# Nanobody replacements at the surface of a SUI1 domain protein

The target was a SUI1 domain-containing protein from Stramenopiles, possibly represented here by a single domain. Its site combined helical residues (Arg55, Arg56, Ile57, Lys59, Ala60, Phe94 and Glu98) with loop residues (Ala49 to Asp53, Glu99 and Ile100), mixing acidic, basic and hydrophobic side chains.

Target sequence: MAVNDIQNLVSYDAFADAEDVSTSSGDKVHVRVQQRNGRKCLTTVQGLASDLDLRRILKAFKQNFSCNGAIRKHKKMGFIIQLSGDQRLNIKRFVVEEEICVPSQIVMHGF

Starting nanobody: EVQLVESGGGLVQTGDSLRLSCAASGSDISNYDLAWFRQAPGKQRELVARVESDGTTYYADFAKVRFTISRDTAKQTVYLQMSSLRPEDTAVYYCAVIKRYIIYWGQGTQVTVSS

Backbone model:
């Protein structure tokens, strides 16, 4: 897999396509999928607690899901993790199993 | 349960150097990642430097040339050596221990750089 292609997809501003940038709850973690061009997806995770180490979490996502990813900083939405592919179920399983989130915190979008 | 106490902050002039220290107690930090963060008034807390348990270091772009993170496992202490300080470095600096995916913070030490 070409790293440059994944980096270009990860650098795409998925936040321009977000449905509601004013999140419904401050304690909710939003997992969204966005179709990029009909065959490729981008998954984002928004709202992870400020006491979580997003670099370590991103590293774990990339290793465990065999995907690429990056952390993006947005002035209004804070830090968001972006991953290549549709990682919604993988993210939900991982963050619950690792006690990063409780299941009630997670809001899945695009299913 | 880890407890973190920062020291070494203060008022300095542009161009000065300053060494921050962070003493850890209550837990052996040899196997955890350690970091320094900072928070200026009205801004979000941001990473300055990080040292992983395997010795690998990461620096924010503003810190790469001017700041050095290190640890002394025997003293259970993490350091931030800051040089060529600028007024934009004015902030509360926080020591951090990262256990699994959770960041544990110290109380912070104020660094003020006058022009």
């Amino acid at each position: 897999m070409a790293v440059n292609d994944i980096q270009n997809l990860v650098s795409y501003d998925a936040f321009a396509d977000a449905e509601d940038v004013s999140t419904s709850s401050g304690d909710k973690v939003h997992v969204r999928v966005q179709q990029r061009n009909g065959r490729k997806c981008l998954t984002t995770v928004q709202g992870l607690a400020s006491d979580l180490d997003l670099r370590r979490i991103l590293k774990a996502f990339k290793q465990n899901f065999s995907c690429n990813g990056a952390i993006r900083k947005h002035k209004k939405m804070g830090f968001i993790i972006q991953l290549s592919g549709d990682q919604r179920l993988n993210i939900k399983r991982f963050v619950v199993e690792e006690e990063i989130c409780v299941p009630s915190q997670i809001v899945m979008h695009g299913f | 349960e880890v407890q973190l106490v920062e020291s070494g902050g203060g008022l300095v002039q542009t161009g000065d150097s300053l060494r921050l220290s962070c003493a850890a107690s209550g837990s052996d930090i040899s196997n955890y990642d350690l970091a320094w963060f900072r928070q200026a008034p009205g801004k979000q807390r941001e990473l300055v430097a990080r040292v992983e348990s395997d010795g690998t270091t990461y620096y924010a772009d503003f810190a790469k040339v001017r700041f050095t993170i290190s640890r002394d496992t025997a003293k259970q202490t993490v350091y931030l050596q800051m040089s060529s300080l600028r007024p934009e470095d004015t902030a509360v600096y926080y020591c951090a221990v990262i256990k699994r995916y959770i960041i544990y913070w110290g109380q912070g030490t104020q660094v003020t750089v006058s022009s």

All structures were computer models, and every effect on binding was predicted from them rather than measured. Numbering runs sequentially along each chain, without an antibody numbering scheme. Each mutant was built on and compared with the baseline, the best design up to that point.

1. Arg100Tyr/Tyr101His, in the nanobody's CDR3, was predicted to be harmful. Arg100 had formed a salt bridge and a hydrogen bond with target Glu98. Tyr101 had lain against target Arg56, Ile57, Ala60, Phe94, Glu98 and Ile100, with a backbone hydrogen bond to Asp53. The mutant could not be placed reliably, and the effects of losing a charge and shrinking a ring could not be separated.

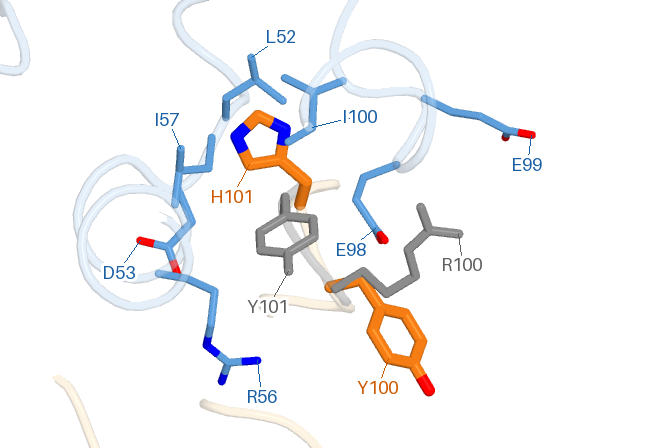
Arg100Tyr/Tyr101His overlaid on the earlier pose near target Arg56, Ile57 and Glu98, with old side chains gray, new ones orange and target residues blue. Only one of the repeated predictions is pictured each time, with dashes for its possible hydrogen bonds; the text goes by what most predictions agree on, which may be fewer bonds.

2. Arg50Gln/Ile103Thr, spanning CDR2 and CDR3, had a harmful predicted effect. Arg50 had paired with target Asp53, although close to the like charges of Arg55 and Arg56. Ile103 had covered target Asp51, Leu52 and Asp53. Removing the salt bridge or the hydrophobic bulk might have mattered, but the mutant gave no dependable model to inspect.

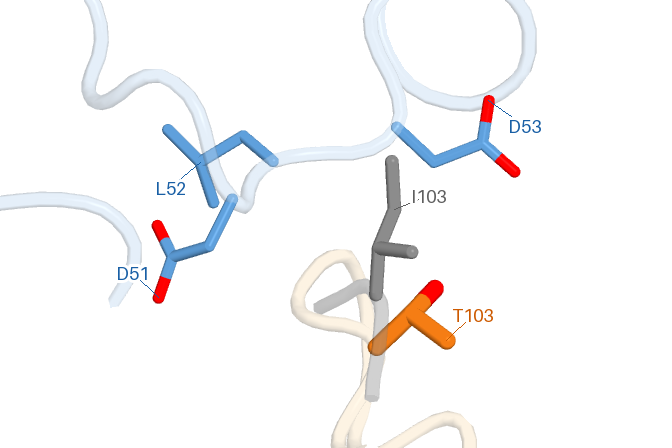
Ile103Thr beside target Asp51, Leu52 and Asp53.

3. Tyr58Ser, in CDR2, was predicted to be harmless but no improvement, and was not kept. Tyrosine had rested on target Arg55, whereas the small serine made no consistent contact. The nanobody's Arg100 also lost its hydrogen bond to the backbone of target Glu98. Neither contact seemed essential.

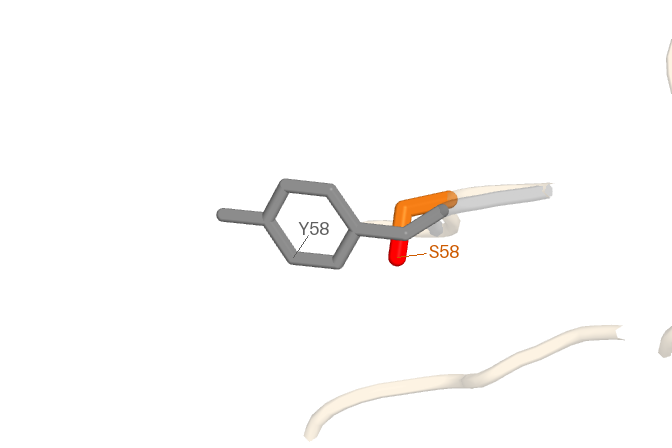
Tyr58Ser, with the old binder overlaid on the new pose and no target residue near enough to draw.

4. Ile102Arg, in CDR3, came out as helpful in the prediction and became the baseline. Isoleucine had only grazed target Asp51 and Leu52. Arginine formed a salt bridge with Asp51, packed against Leu52 and hydrogen-bonded to the backbone of target Ile100. Its long chain and charged tip apparently suited this mixed patch, even though the nanobody's Arg100 lost its hydrogen bond to target Glu98.

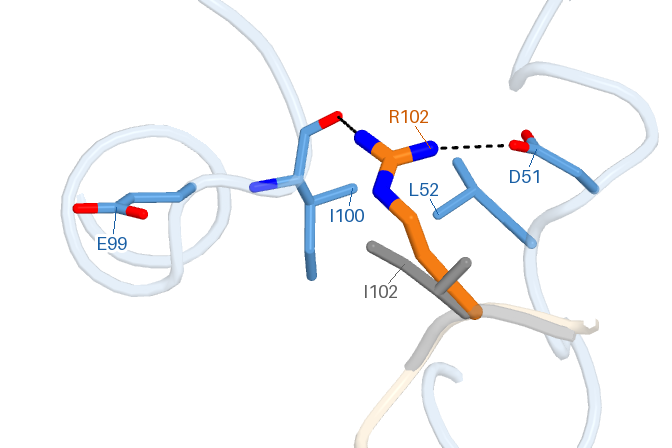
Ile102Arg with target Asp51, Leu52, Glu99 and Ile100.

5. For Ile98His, also in CDR3, the prediction was harmful. Isoleucine had packed against target Asp53. Histidine added a hydrogen bond there and reached target Ala14 and Phe15, but the pose shifted. Nanobody Asp33, Ala35 and Phe37 now met target Phe15, while Arg50 lost its salt bridge to target Asp53. The new contacts apparently did not repay the rearrangement.

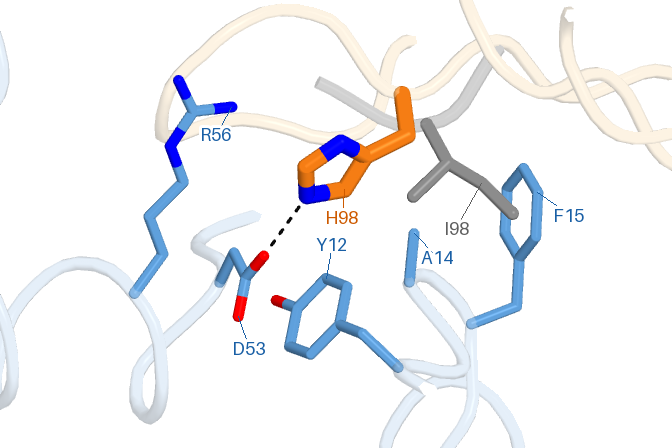
Ile98His near target Ala14, Phe15 and Asp53, with the old binder overlaid on the new pose.

6. Tyr101Trp, in CDR3, was predicted to be harmless, with no clear gain, so the baseline stayed. Tryptophan preserved all of tyrosine's contacts and added a hydrogen bond to target Glu98. The pocket evidently had room for the larger ring, but the extra bond brought no visible advantage.

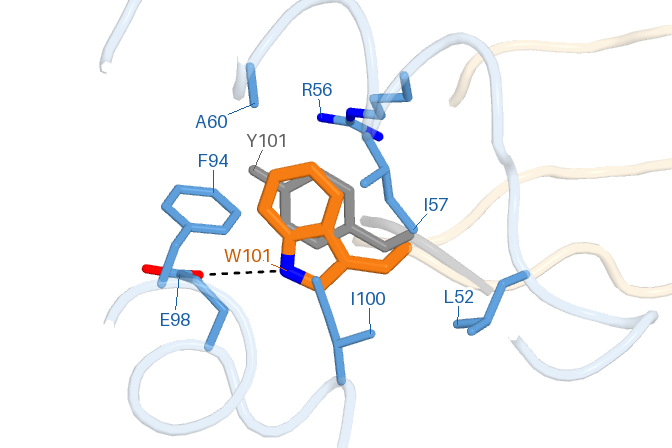
Tyr101Trp among target Arg56, Ile57, Ala60, Phe94, Glu98 and Ile100.

7. Tyr101Arg was predicted to be very harmful. No reliable pose emerged once the ring was gone. A flexible, charged side chain was probably a poor match for the hydrophobic lining of target Ile57, Ala60, Phe94 and Ile100, despite the acidic Glu98 nearby.

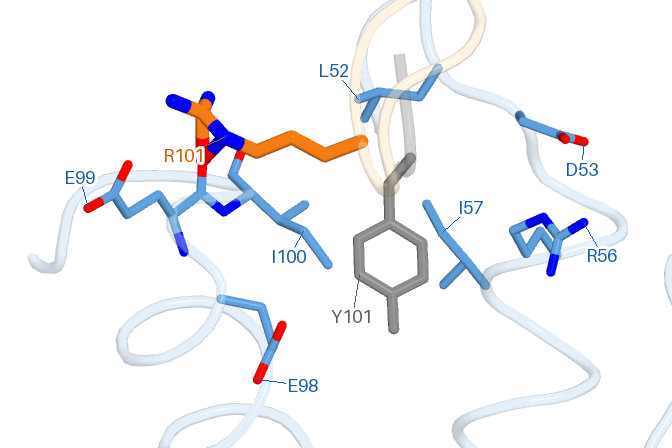
Tyr101Arg near target Arg56, Ile57, Glu98 and Ile100.

8. Asp33Ile/Tyr101Phe, in CDR1 and CDR3, was harmful according to the prediction. It removed both the acid that had paired with target Arg56 and the hydroxyl of the ring in the pocket. The mutant's placement was uncertain, and since neither replacement was tested alone, phenylalanine itself could not be judged.

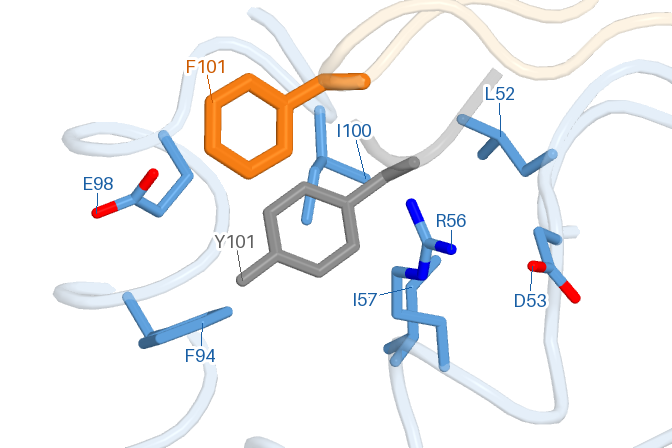
Tyr101Phe overlaid on the earlier pose near target Arg56, Ile57, Phe94 and Glu98.

9. Tyr101Gly had a strongly harmful predicted effect. Glycine offered no side chain to fill the pocket and would also tend to loosen CDR3. Either could explain why the model failed to settle on a pose.

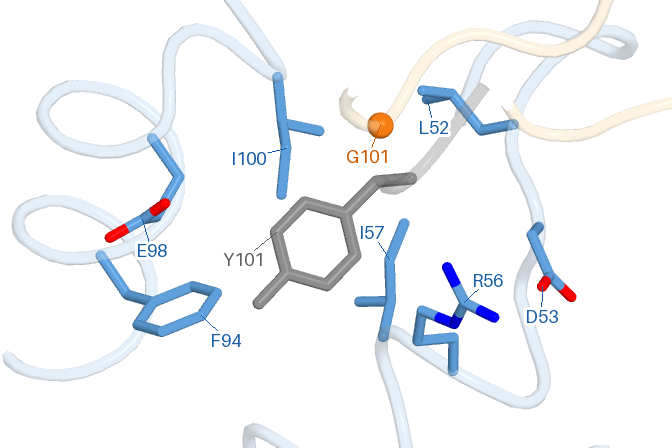
Tyr101Gly overlaid on the earlier pose near target Ile57, Phe94 and Ile100.

10. Ile103Phe, in CDR3, was predicted to be helpful and joined Arg102 in the baseline. Phenylalanine kept the backbone hydrogen bond to target Asp51 and the packing on Leu52 and Asp53, though it no longer packed on Asp51. Nanobody Ile98 gained contact with target Arg56. The flat ring may have seated CDR3 more snugly, but the contacts alone did not fully explain the gain.

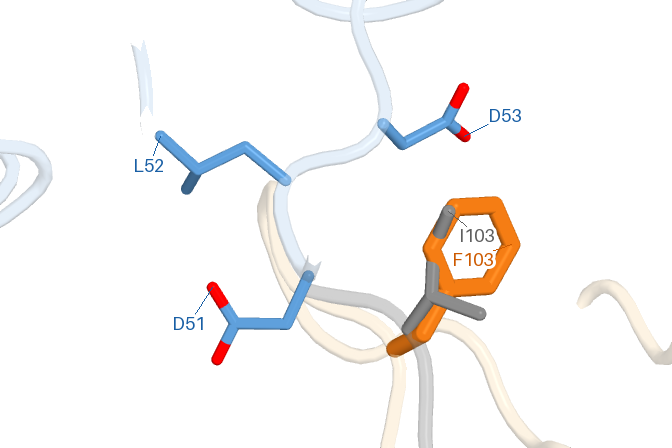
Ile103Phe against target Asp51, Leu52 and Asp53.

11. With Arg100Lys, in CDR3, the predicted effect was harmless, and the baseline was unchanged. Lysine gave up the salt bridge to target Glu98 but retained a backbone hydrogen bond to target Arg56. This suggested that the salt bridge contributed little.

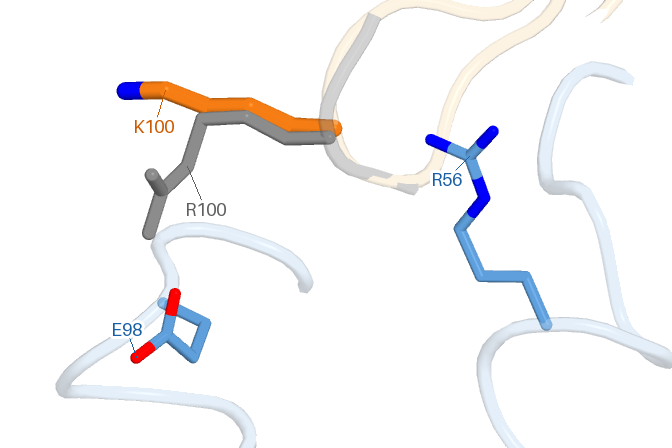
Arg100Lys with target Arg56 and Glu98.

12. Tyr101Gln was predicted to be severely harmful. Glutamine held the backbone hydrogen bond to target Asp53, but of the pocket residues it packed only against Ile57. The pose moved, and nanobody Ile98 and Arg100 lost their contacts with target Arg56. A new salt bridge from nanobody Glu52 to target Lys59 did not compensate, which suggested that filling the pocket mattered more.

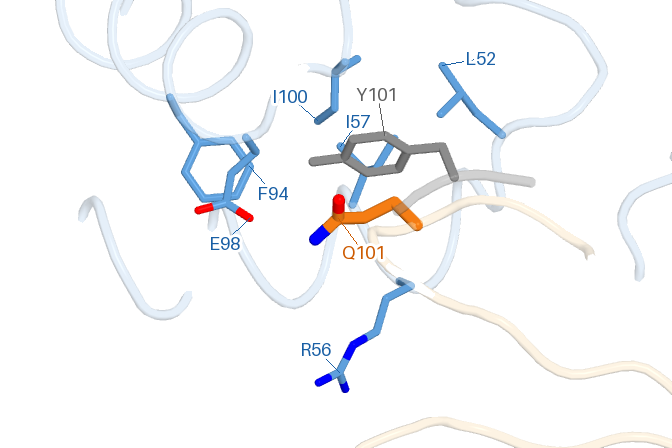
Tyr101Gln near target Arg56, Ile57 and Phe94, with the old binder overlaid on the new pose.

13. Arg50Tyr/Tyr101Trp, in CDR2 and CDR3, was predicted to be very helpful, and both replacements were carried forward. Tyr50 exchanged the salt bridge with target Asp53 for a hydrogen bond and packing, and removed a positive charge from beside target Arg55 and Arg56. Trp101 again filled the pocket and hydrogen-bonded to target Glu98. The pair gained even though nanobody Asp33 now sat near the like charge of target Asp53. Tryptophan alone had made little difference on an earlier baseline, so relief of repulsion at position 50 was a plausible cause, but Tyr50 was never tested alone.

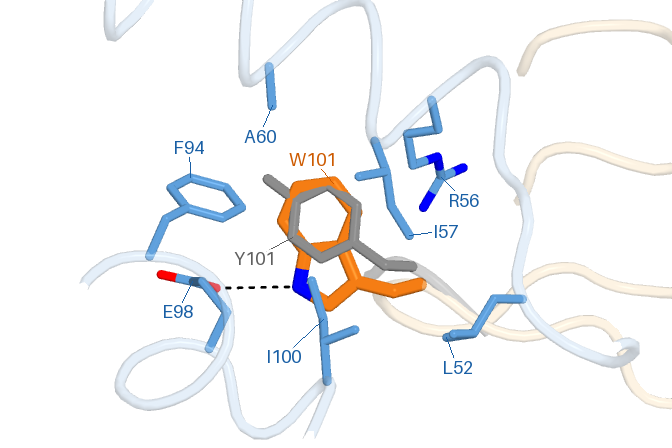
Tyr101Trp within the pocket of target Arg56, Ile57, Ala60, Phe94, Glu98 and Ile100.

14. Tyr50Arg/Tyr58Glu, both in CDR2, gave a harmful prediction. Arg50 regained its salt bridge with target Asp53, along with its closeness to the positive Arg55 and Arg56. Glu58 packed on target Arg55, as tyrosine had, and added a salt bridge. The added charge pairs were not enough. Renewed repulsion may have been responsible, though Glu58 could also have contributed.

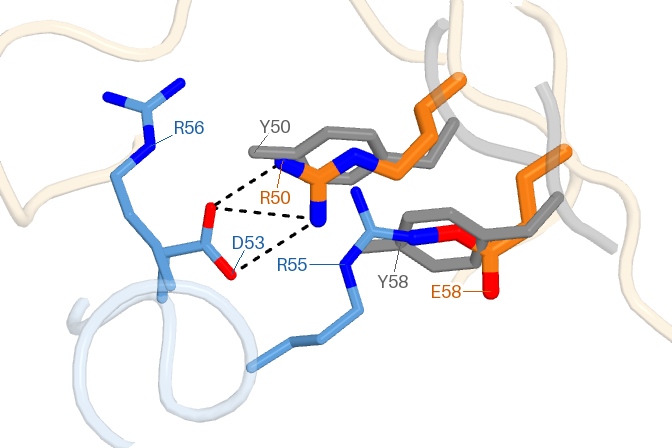
Tyr50Arg/Tyr58Glu with target Asp53, Arg55 and Arg56.

15. Glu52Asp/Tyr58Glu, again in CDR2, was predicted to be highly harmful. In the baseline, Glu52 bridged target Arg55 and Lys59, but aspartate held neither steadily. Glu58 traded tyrosine's packing on target Arg55 for a salt bridge, and nanobody Tyr50 stopped packing against target Asp53. An acid at position 58 apparently could not stand in for the contacts lost at 52.

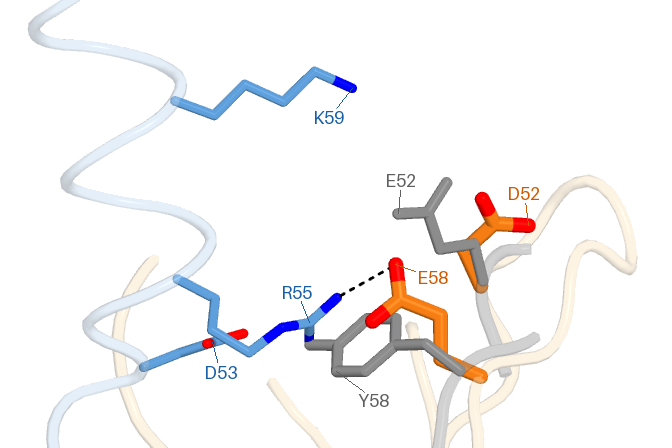
Glu52Asp/Tyr58Glu near target Asp53, Arg55 and Lys59.

16. Glu52Asp alone was predicted to be harmful. Both salt bridges, to target Arg55 and Lys59, disappeared again. Aspartate has the same charge as glutamate but is one methylene shorter, so reach was the likely problem. The loss was smaller than in the preceding mutant, implying that Tyr58Glu had added harm there.

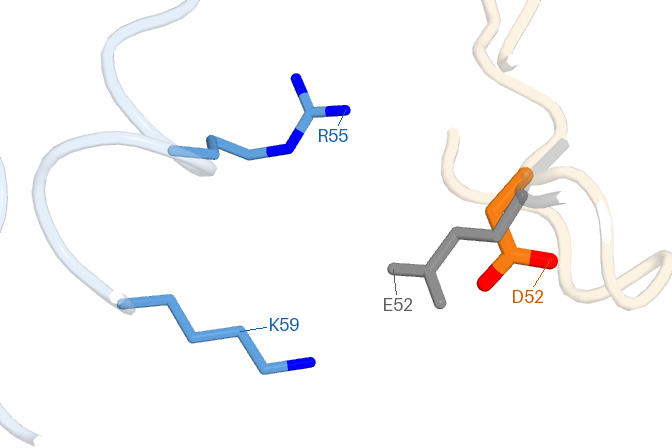
Glu52Asp facing target Arg55 and Lys59.

The best design overall was mutant 13, which carried Arg50Tyr/Tyr101Trp/Ile102Arg/Ile103Phe. Its interface was modelled with confidence, and it was predicted to bind far better than the starting nanobody.

Final nanobody: EVQLVESGGGLVQTGDSLRLSCAASGSDISNYDLAWFRQAPGKQRELVAYVESDGTTYYADFAKVRFTISRDTAKQTVYLQMSSLRPEDTAVYYCAVIKRWRFYWGQGTQVTVSS

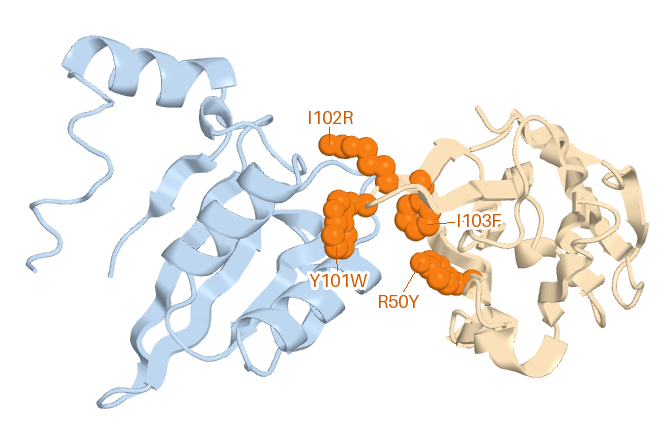
The whole final complex, with the target pale blue, the binder pale orange and side chains that differ from the start as orange spheres.

For this target, the predictions favored a large aromatic side chain at nanobody position 101, tyrosine or tryptophan, filling the pocket around target Ile57, Ala60, Phe94 and Ile100. Beside it, they favored arginine at 102 to reach target Asp51 and phenylalanine at 103 to cover target Leu52 and Asp53. The backbones of 101 and 103 anchored CDR3 to this target loop through hydrogen bonds.

In CDR2, they favored glutamate at 52, long enough to reach target Arg55 and Lys59, and a neutral tyrosine at 50 against target Asp53, at least in combination with Trp101. Position 58 tolerated serine and position 100 tolerated lysine. The models argued against glycine, glutamine or arginine at 101, histidine at 98 and a shorter acid at 52, and more tentatively against glutamate at 58 or a positive charge at 50 beside the target's arginines.